# Shaping a minibinder against a PaaI family thioesterase

The target is a PaaI family thioesterase from Paenibacillus.

Target sequence: MFISLEEWAALEEKAESTFWGFLGCKVVSITAEETVISLEVGPHHMNMLGIVNGGVSSSLLDNSMGMMAGALRPNYNMVTSNLNIHFVAPLKGSVITTHAKVLHGSKRTLTCYAEVREADGTVGAIGTATFRGVKKQD

Starting binder: SRKLSKEEKLKLYEKLGKNAERLVEILIKDAKKAGGGNAPKVARLESIKADHEAKLNKALKERSVDKAEAALEEIQAKIMEVTRQ

Computed backbone of the complex, before any changes:
Amino acid sequence: MFISLEEWAALEEKAESTFWGFLGCKVVSITAEETVISLEVGPHHMNMLGIVNGGVSSSLLDNSMGMMAGALRPNYNMVTSNLNIHFVAPLKGSVITTHAKVLHGSKRTLTCYAEVREADGTVGAIGTATFRGVKKQD
Amino acid sequence: SRKLSKEEKLKLYEKLGKNAERLVEILIKDAKKAGGGNAPKVARLESIKADHEAKLNKALKERSVDKAEAALEEIQAKIMEVTRQ
Repeated sequence: MFISLEEWAALEEKAESTFWGFLGCKVVSITAEETVISLEVGPHHMNMLGIVNGGVSSSLLDNSMGMMAGALRPNYNMVTSNLNIHFVAPLKGSVITTHAKVLHGSKRTLTCYAEVREADGTVGAIGTATFRGVKKQD
Repeated sequence: SRKLSKEEKLKLYEKLGKNAERLVEILIKDAKKAGGGNAPKVARLESIKADHEAKLNKALKERSVDKAEAALEEIQAKIMEVTRQ
């Protein structure tokens, strides 16, 4: 699959004023195989145990897979219909990255996979999601 | 429409390249804090950052979209190698 840079740029510009921007997401890689998003971890991302909040990891997974889906289906508003997450290890680093790819796609449906990782490659969270396209209005 | 001008494409590649450089900066900082025998990893990461800085600066000075794109693809591939381990 090929991600249009024009479509990605438009999505990212709009996303900056939303939860994406509030969270601090930065795109670092857009390839045919994978999209990589980084998050510089601050105190507001941590839970009471001093590890990255599960909600932050969940949001990274949904945001990264959702932005990828939107860029791949520019004529549709791609809406999350399912998000399944496994928290497999604590995340404690000063930066975490989310690595998203498409597993399966049709015209209006994309099924994606992503991982949230530490800088050393340790996987902290694994996610799958399905995105359903709603046709954009004129 | 959604078409990007040459100037907009150069700005986009610069933004993405700087995001990638920032990620590498943080990876360097973390590798130094881990201590021990991380000198080869730090040297590799410093080289990745410096090489991209040079290539991006050259691409922007020449106003070459193709060179900016190639520089971005290169640093992205190197980051993916480091973070997939």

All structures and mutational effects described here are computed, not measured by experiment.

## Helix 1 and the target's strands

The first variant changes binder Arg22 to Tyr, replacing a helix 1 residue that forms a salt bridge with target Glu40. Under this mutation, predicted binding is worse than for the parent, meaning the best design so far. The variant cannot be placed reliably on the target, so its contacts are unknown. Loss of the charge pair is a plausible cause, and Arg22 stays.

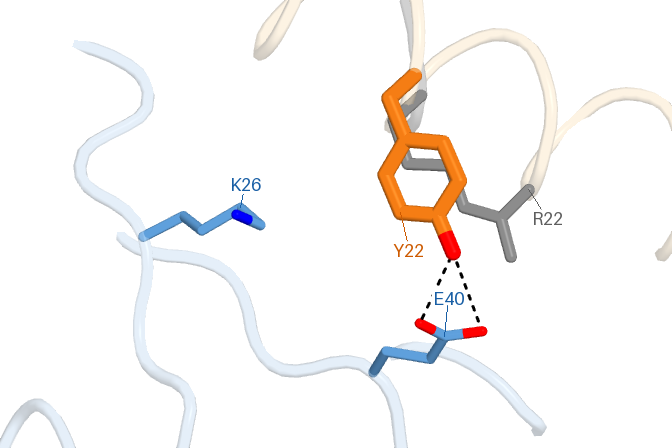
Arg22 to Tyr near target Lys26 and Glu40, with the old side chain gray, the new one orange and target residues blue. Dashes in these pictures mark polar contacts in a single prediction; the text follows the consensus of the predictions, so the two can differ.

The next variant combines Asn19 to Gln with Leu23 to Val. Asn19 rests against target Lys26 and hydrogen bonds to the backbone of target Val27, while Leu23 sits among target Val28, Ser38, Val95 and Thr97. In this model, the pair appears to leave the binder far worse at binding, and it is set aside. No trustworthy bound structure emerges. Valine may be too short to fill the leucine's place, but the two effects cannot be separated.

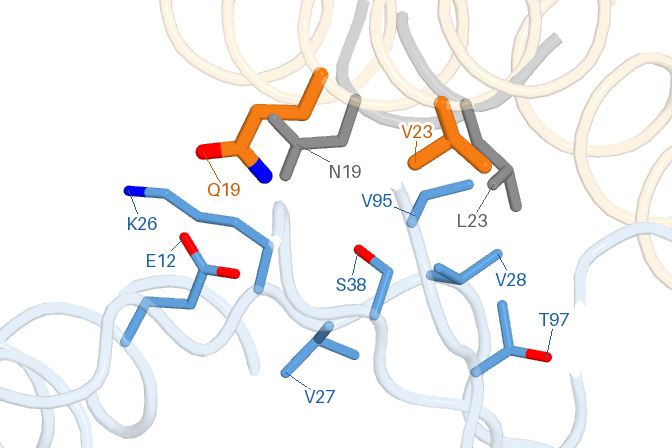
Asn19 to Gln and Leu23 to Val, with target residues including Lys26, Val28, Ser38 and Val95.

## Around the target's N-terminal helix

Lys3 to Asn alters a residue in the binder's opening loop that only grazes target Glu6. The predicted interface is likely about as good as the parent's. Asparagine makes the same marginal contact, suggesting that this position contributes little, and Lys3 is retained.

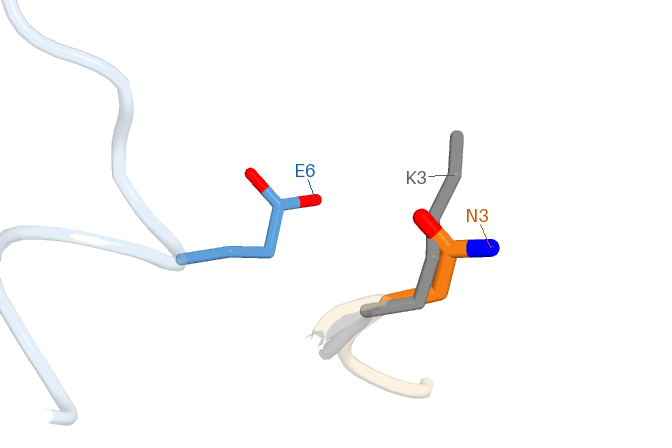
Lys3 to Asn beside target Glu6.

On helix 1, Lys15 to Arg replaces a side chain that just reaches target Glu12. Set against the parent, this variant is predicted to roughly match it. Arginine lies against that glutamate and forms a salt bridge, while binder Thr83 loses a backbone hydrogen bond to target Arg117. Gain and loss may cancel, and the mutation is not kept.

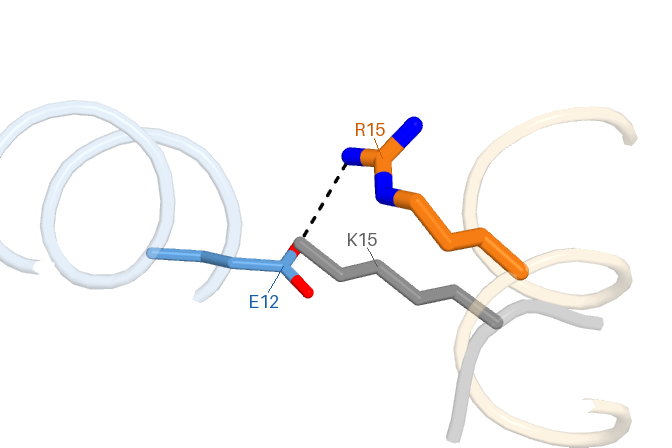
Lys15 to Arg beside target Glu12.

Gln76 to Leu changes a helix 3 residue that hydrogen bonds to the backbone of target Val28 and touches target Ser29. The change is about neutral for modelled binding and is not carried forward. The binder shifts, with Leu76 meeting target Trp8 and binder Lys9 pairing with target Glu6, while binder Leu12, Leu23 and Thr83 each lose a contact. This looks like an even trade of interactions.

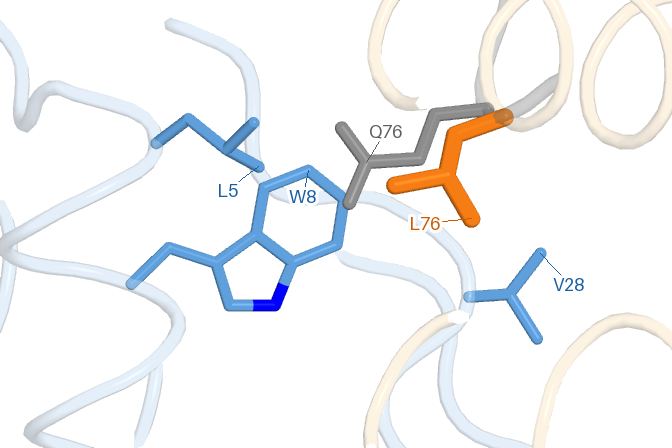
Gln76 to Leu with target Leu5, Trp8 and Val28, the old binder overlaid on the new pose.

Consider Lys9 to Arg, at a helix 1 position that brushes target Glu6. It tends to leave predicted binding alone, so the parent stands. Arginine contacts target Leu5 and makes a salt bridge with target Glu6. Such charge pairs often repay little more than the cost of shedding water, which may be the case here.

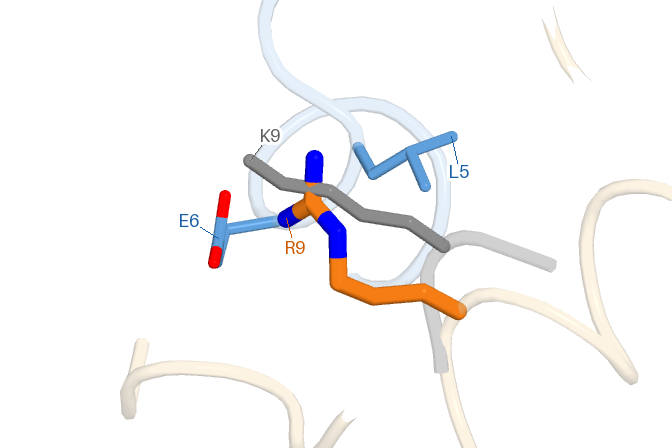
Lys9 to Arg beside target Leu5 and Glu6.

## Across the target's sheet

Ile26 to Leu changes a helix 1 residue lying against target Glu40, Ser94 and Val95. Under this mutation, predicted binding is far better, and the variant becomes the parent. Leu26 still touches target Glu40 and Val95, while binder Lys29 takes up target Ser94. Binder Leu27 gains contact with target Val95, and binder Leu4 adds a backbone hydrogen bond to target Glu6. Leucine branches farther from the backbone than isoleucine, which may let the helix settle more comfortably on the sheet.

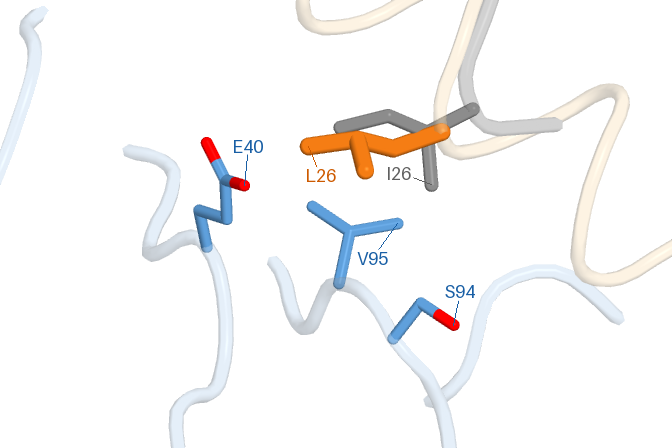
Ile26 to Leu with target Glu40, Ser94 and Val95.

Met80 to Ala shortens a helix 3 side chain that touches target Glu34 and Val36. In this model, the binder appears no better or worse at binding. Alanine has no lasting contact with the target, so the methionine's packing seems dispensable. The parent keeps Met80.

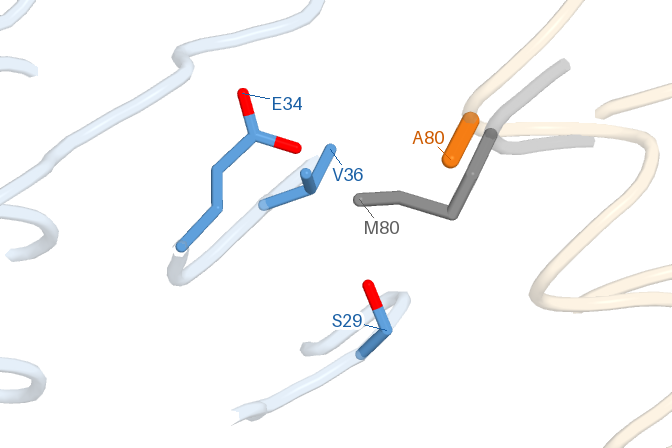
Met80 to Ala with target Ser29, Glu34 and Val36.

## The patch around target Leu5

Leu4 to Asn alters a binder loop residue that nestles against target Leu5 and Glu6, with a backbone hydrogen bond to the latter. The predicted interface is likely worse than the parent's, and Leu4 stays. Asparagine holds no consistent contact, suggesting that a hydrophobic side chain helps fasten this loop to the target helix.

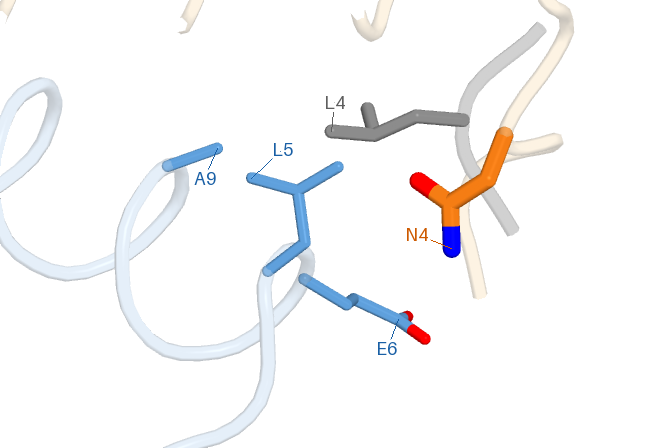
Leu4 to Asn with target Leu5, Glu6 and Ala9.

Tyr13 to Ile replaces a helix 1 aromatic ring that leans on target Leu5. This variant is predicted to outperform the parent, and takes its place. Isoleucine keeps the same partner, but binder Lys9 now forms a salt bridge with target Glu6, binder Leu12 reaches target Trp8, and binder Ala34 meets target Asp120. Binder Asp30 no longer lies near the like charge of target Glu118, though it and binder Lys29 each lose some packing. The smaller side chain may allow the whole helix to seat better.

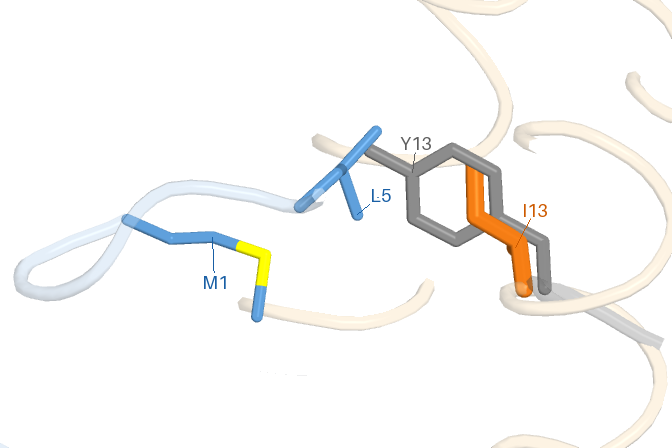
Tyr13 to Ile with target Met1 and Leu5.

## The binder's C-terminus

Gln85 to Asn shortens the binder's last residue, which skims target Arg117, Asp120 and Gly121. The change is about neutral for computed binding and is not adopted. Asparagine settles against target Arg117 and Gly121, hydrogen bonding to the glycine's backbone. Losses elsewhere, including the salt bridge from binder Arg84 to target Glu34, may offset this.

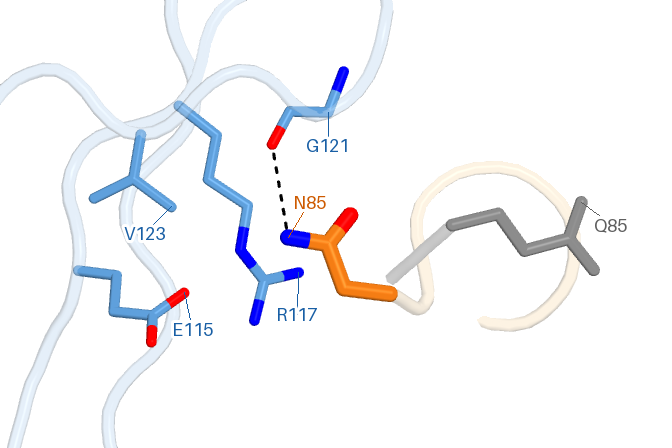
Gln85 to Asn with target Glu115, Arg117, Gly121 and Val123.

## Along the contact face of helix 1

Consider Ile13 to Trp, at the binder position resting on target Leu5. It tends to worsen predicted binding greatly, so Ile13 remains. Tryptophan touches both target Met1 and Leu5, but binder Glu69 loses those same partners, and binder Asp30 again approaches target Glu118. Both aromatic residues fare worse here than isoleucine, suggesting that bulk disturbs the seating of the helix.

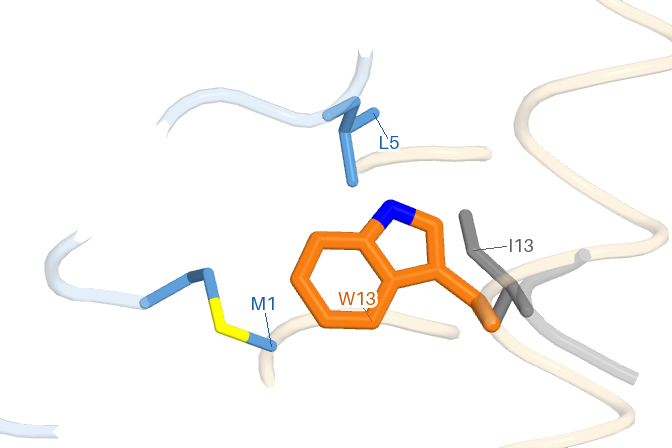
Ile13 to Trp with target Met1 and Leu5.

Leu12 to Arg comes together with Val65 to Met. Leu12 fits against target Leu5, Trp8 and Ala9, while Val65, on helix 3, scarcely reaches target Leu5. Under these mutations, predicted binding is far worse, and neither is kept. Arginine retains target Ala9, hydrogen bonds to the backbone of target Trp8 and pairs with target Glu12, while Met65 stays peripheral. The new polar contacts probably cannot replace hydrophobic packing against target Leu5 and Trp8, although neither mutation is tested alone.

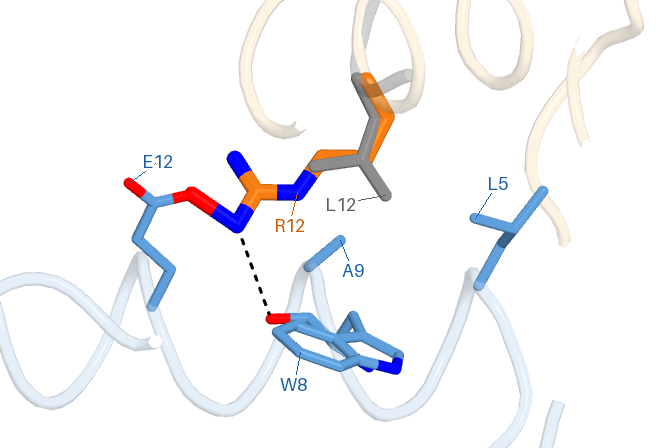
Leu12 to Arg with target Leu5, Trp8, Ala9 and Glu12.

Asp30 to Gln changes a binder residue lying against the target loop at Gly93 and Ser94. The aspartate hydrogen bonds to the side chain of target Ser94 and to the backbone of target Ser94 and Val95. In this model, the mutation appears to leave the binder worse at binding. Glutamine bonds to the serine and touches target Ala119, but the backbone bonds disappear, and binder Leu23 and Leu27 lose target Val95. The short carboxylate seems better matched to this loop, and Asp30 stays.

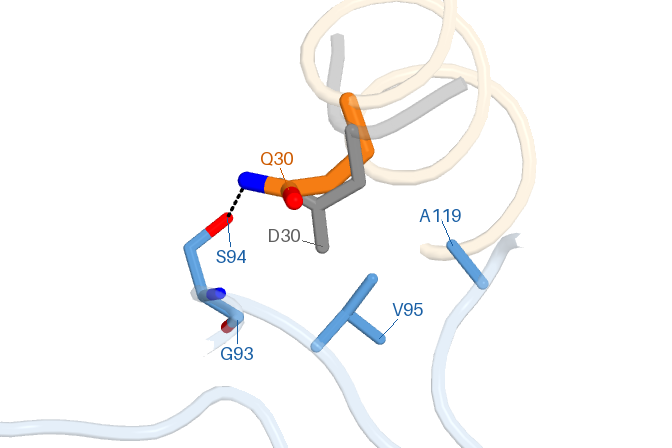
Asp30 to Gln with target Gly93, Ser94, Val95 and Ala119.

## Near the target's N-terminus

Glu73 to Met replaces a helix 3 residue in contact with target Met1. The predicted interface is likely on a par with the parent's, and Glu73 is retained. Methionine touches the same residue, so added hydrophobicity seems to offer little at this chain end.

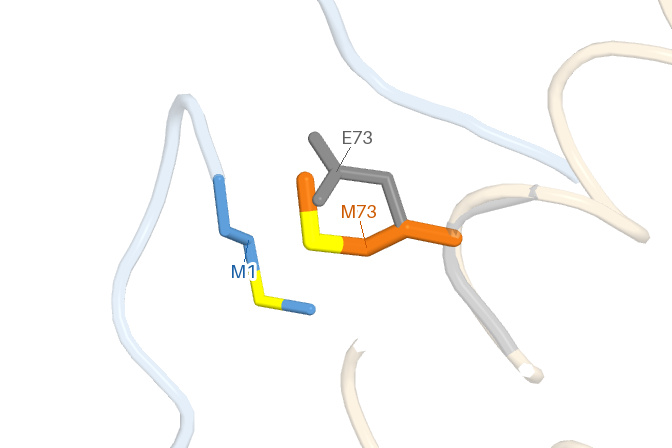
Glu73 to Met beside target Met1.

Leu4 to Arg is paired with Ala34 to Tyr. Leu4 contacts target Leu5, Glu6 and Ala9, and Ala34, on helix 1, touches target Asp120. The variant is predicted to underperform the parent and is dropped. Arginine keeps only target Ala9 of the old partners and adds a salt bridge with target Glu13, while tyrosine merely grazes target Lys92, Gly93 and Asp120. As with asparagine at position 4, lost leucine packing may be responsible, but the tyrosine could also contribute.

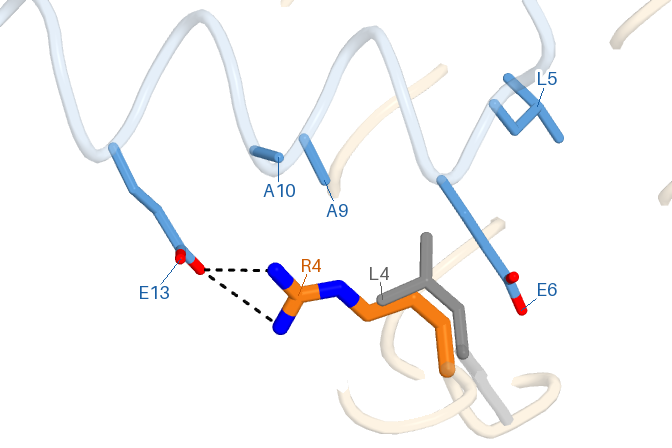
Leu4 to Arg with target Leu5, Glu6, Ala9, Ala10 and Glu13.

Another variant joins Ile13 to Lys with Val65 to Leu. Ile13 rests on target Leu5, which Val65 touches only lightly. The combined change sharply hurts predicted binding, leaving the parent in place. Lysine still meets target Leu5, Leu65 has no stable target contact, and binder Leu27 and Glu69 lose packing. A charge beside the hydrophobic target leucine is a likely cost, though the pairing leaves this uncertain.

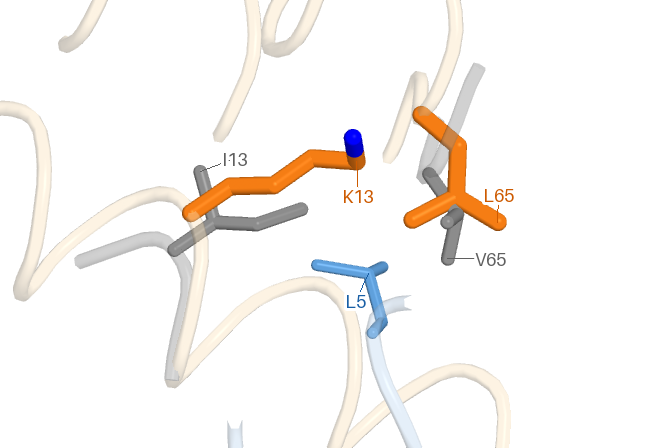
Ile13 to Lys and Val65 to Leu around target Leu5.

## Where helices 1 and 3 meet the sheet

Consider Asn19 to Gln together with Met80 to Ala. In the parent, Asn19 touches target Lys26, and Met80 spans target Ser29, Thr31, Glu34 and Val36. The pair tends to improve predicted binding, and both mutations are carried forward. The new side chains make only glancing contacts, but binder Thr83 now lies against target Thr97 and forms backbone and side-chain hydrogen bonds with target His99.

Trimming the methionine may let helix 3 approach that strand. Yet Met80 to Ala alone is neutral in an earlier parent, and Asn19 to Gln is never tested alone, so neither can take sole credit. The result also hints that Leu23 to Val is the costly half of the earlier pair containing Gln19.

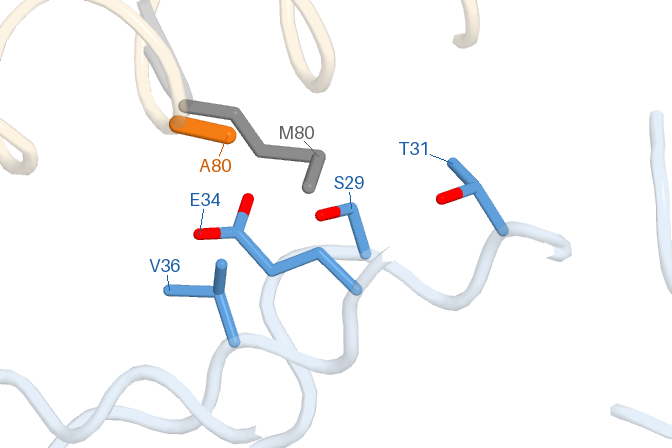
Met80 to Ala with target Ser29, Thr31, Glu34 and Val36.

## The whole interface

The best design carries Tyr13 to Ile, Asn19 to Gln, Ile26 to Leu and Met80 to Ala. It is predicted to bind far better than the starting binder, and its interface is modelled with confidence.

Final binder: SRKLSKEEKLKLIEKLGKQAERLVELLIKDAKKAGGGNAPKVARLESIKADHEAKLNKALKERSVDKAEAALEEIQAKIAEVTRQ

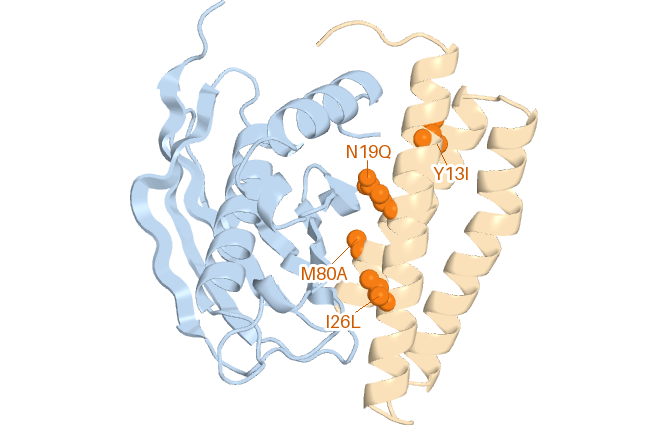
The final complex, with the target pale blue, the binder pale orange and side chains that differ from the start as orange spheres.

The predictions favor aliphatic side chains on two patches. Binder Leu4, Leu12 and Ile13 gather on the target helix around Leu5, Trp8 and Ala9, while binder Leu23, Leu26 and Leu27 cover the sheet around target Val95. Shape matters in both, with isoleucine preferred to aromatic rings at position 13 and leucine strongly preferred to isoleucine at 26.

They also favor two polar anchors: binder Asp30 bonded to target Ser94 and Val95, and binder Arg22 paired with target Glu40. Gln19 and Ala80 are favored together, in a structure where binder Thr83 bonds to target His99. The single mutations tried at binder positions 3, 9, 15, 73, 76 and 85 make little predicted difference, even when they add salt bridges.

The predictions argue against disturbing either anchor, placing a polar residue at position 4 or adding bulk at 13. Less certainly, because the evidence comes from paired mutations, they also disfavor a positive charge at 4, 12 or 13 and a shorter side chain at 23.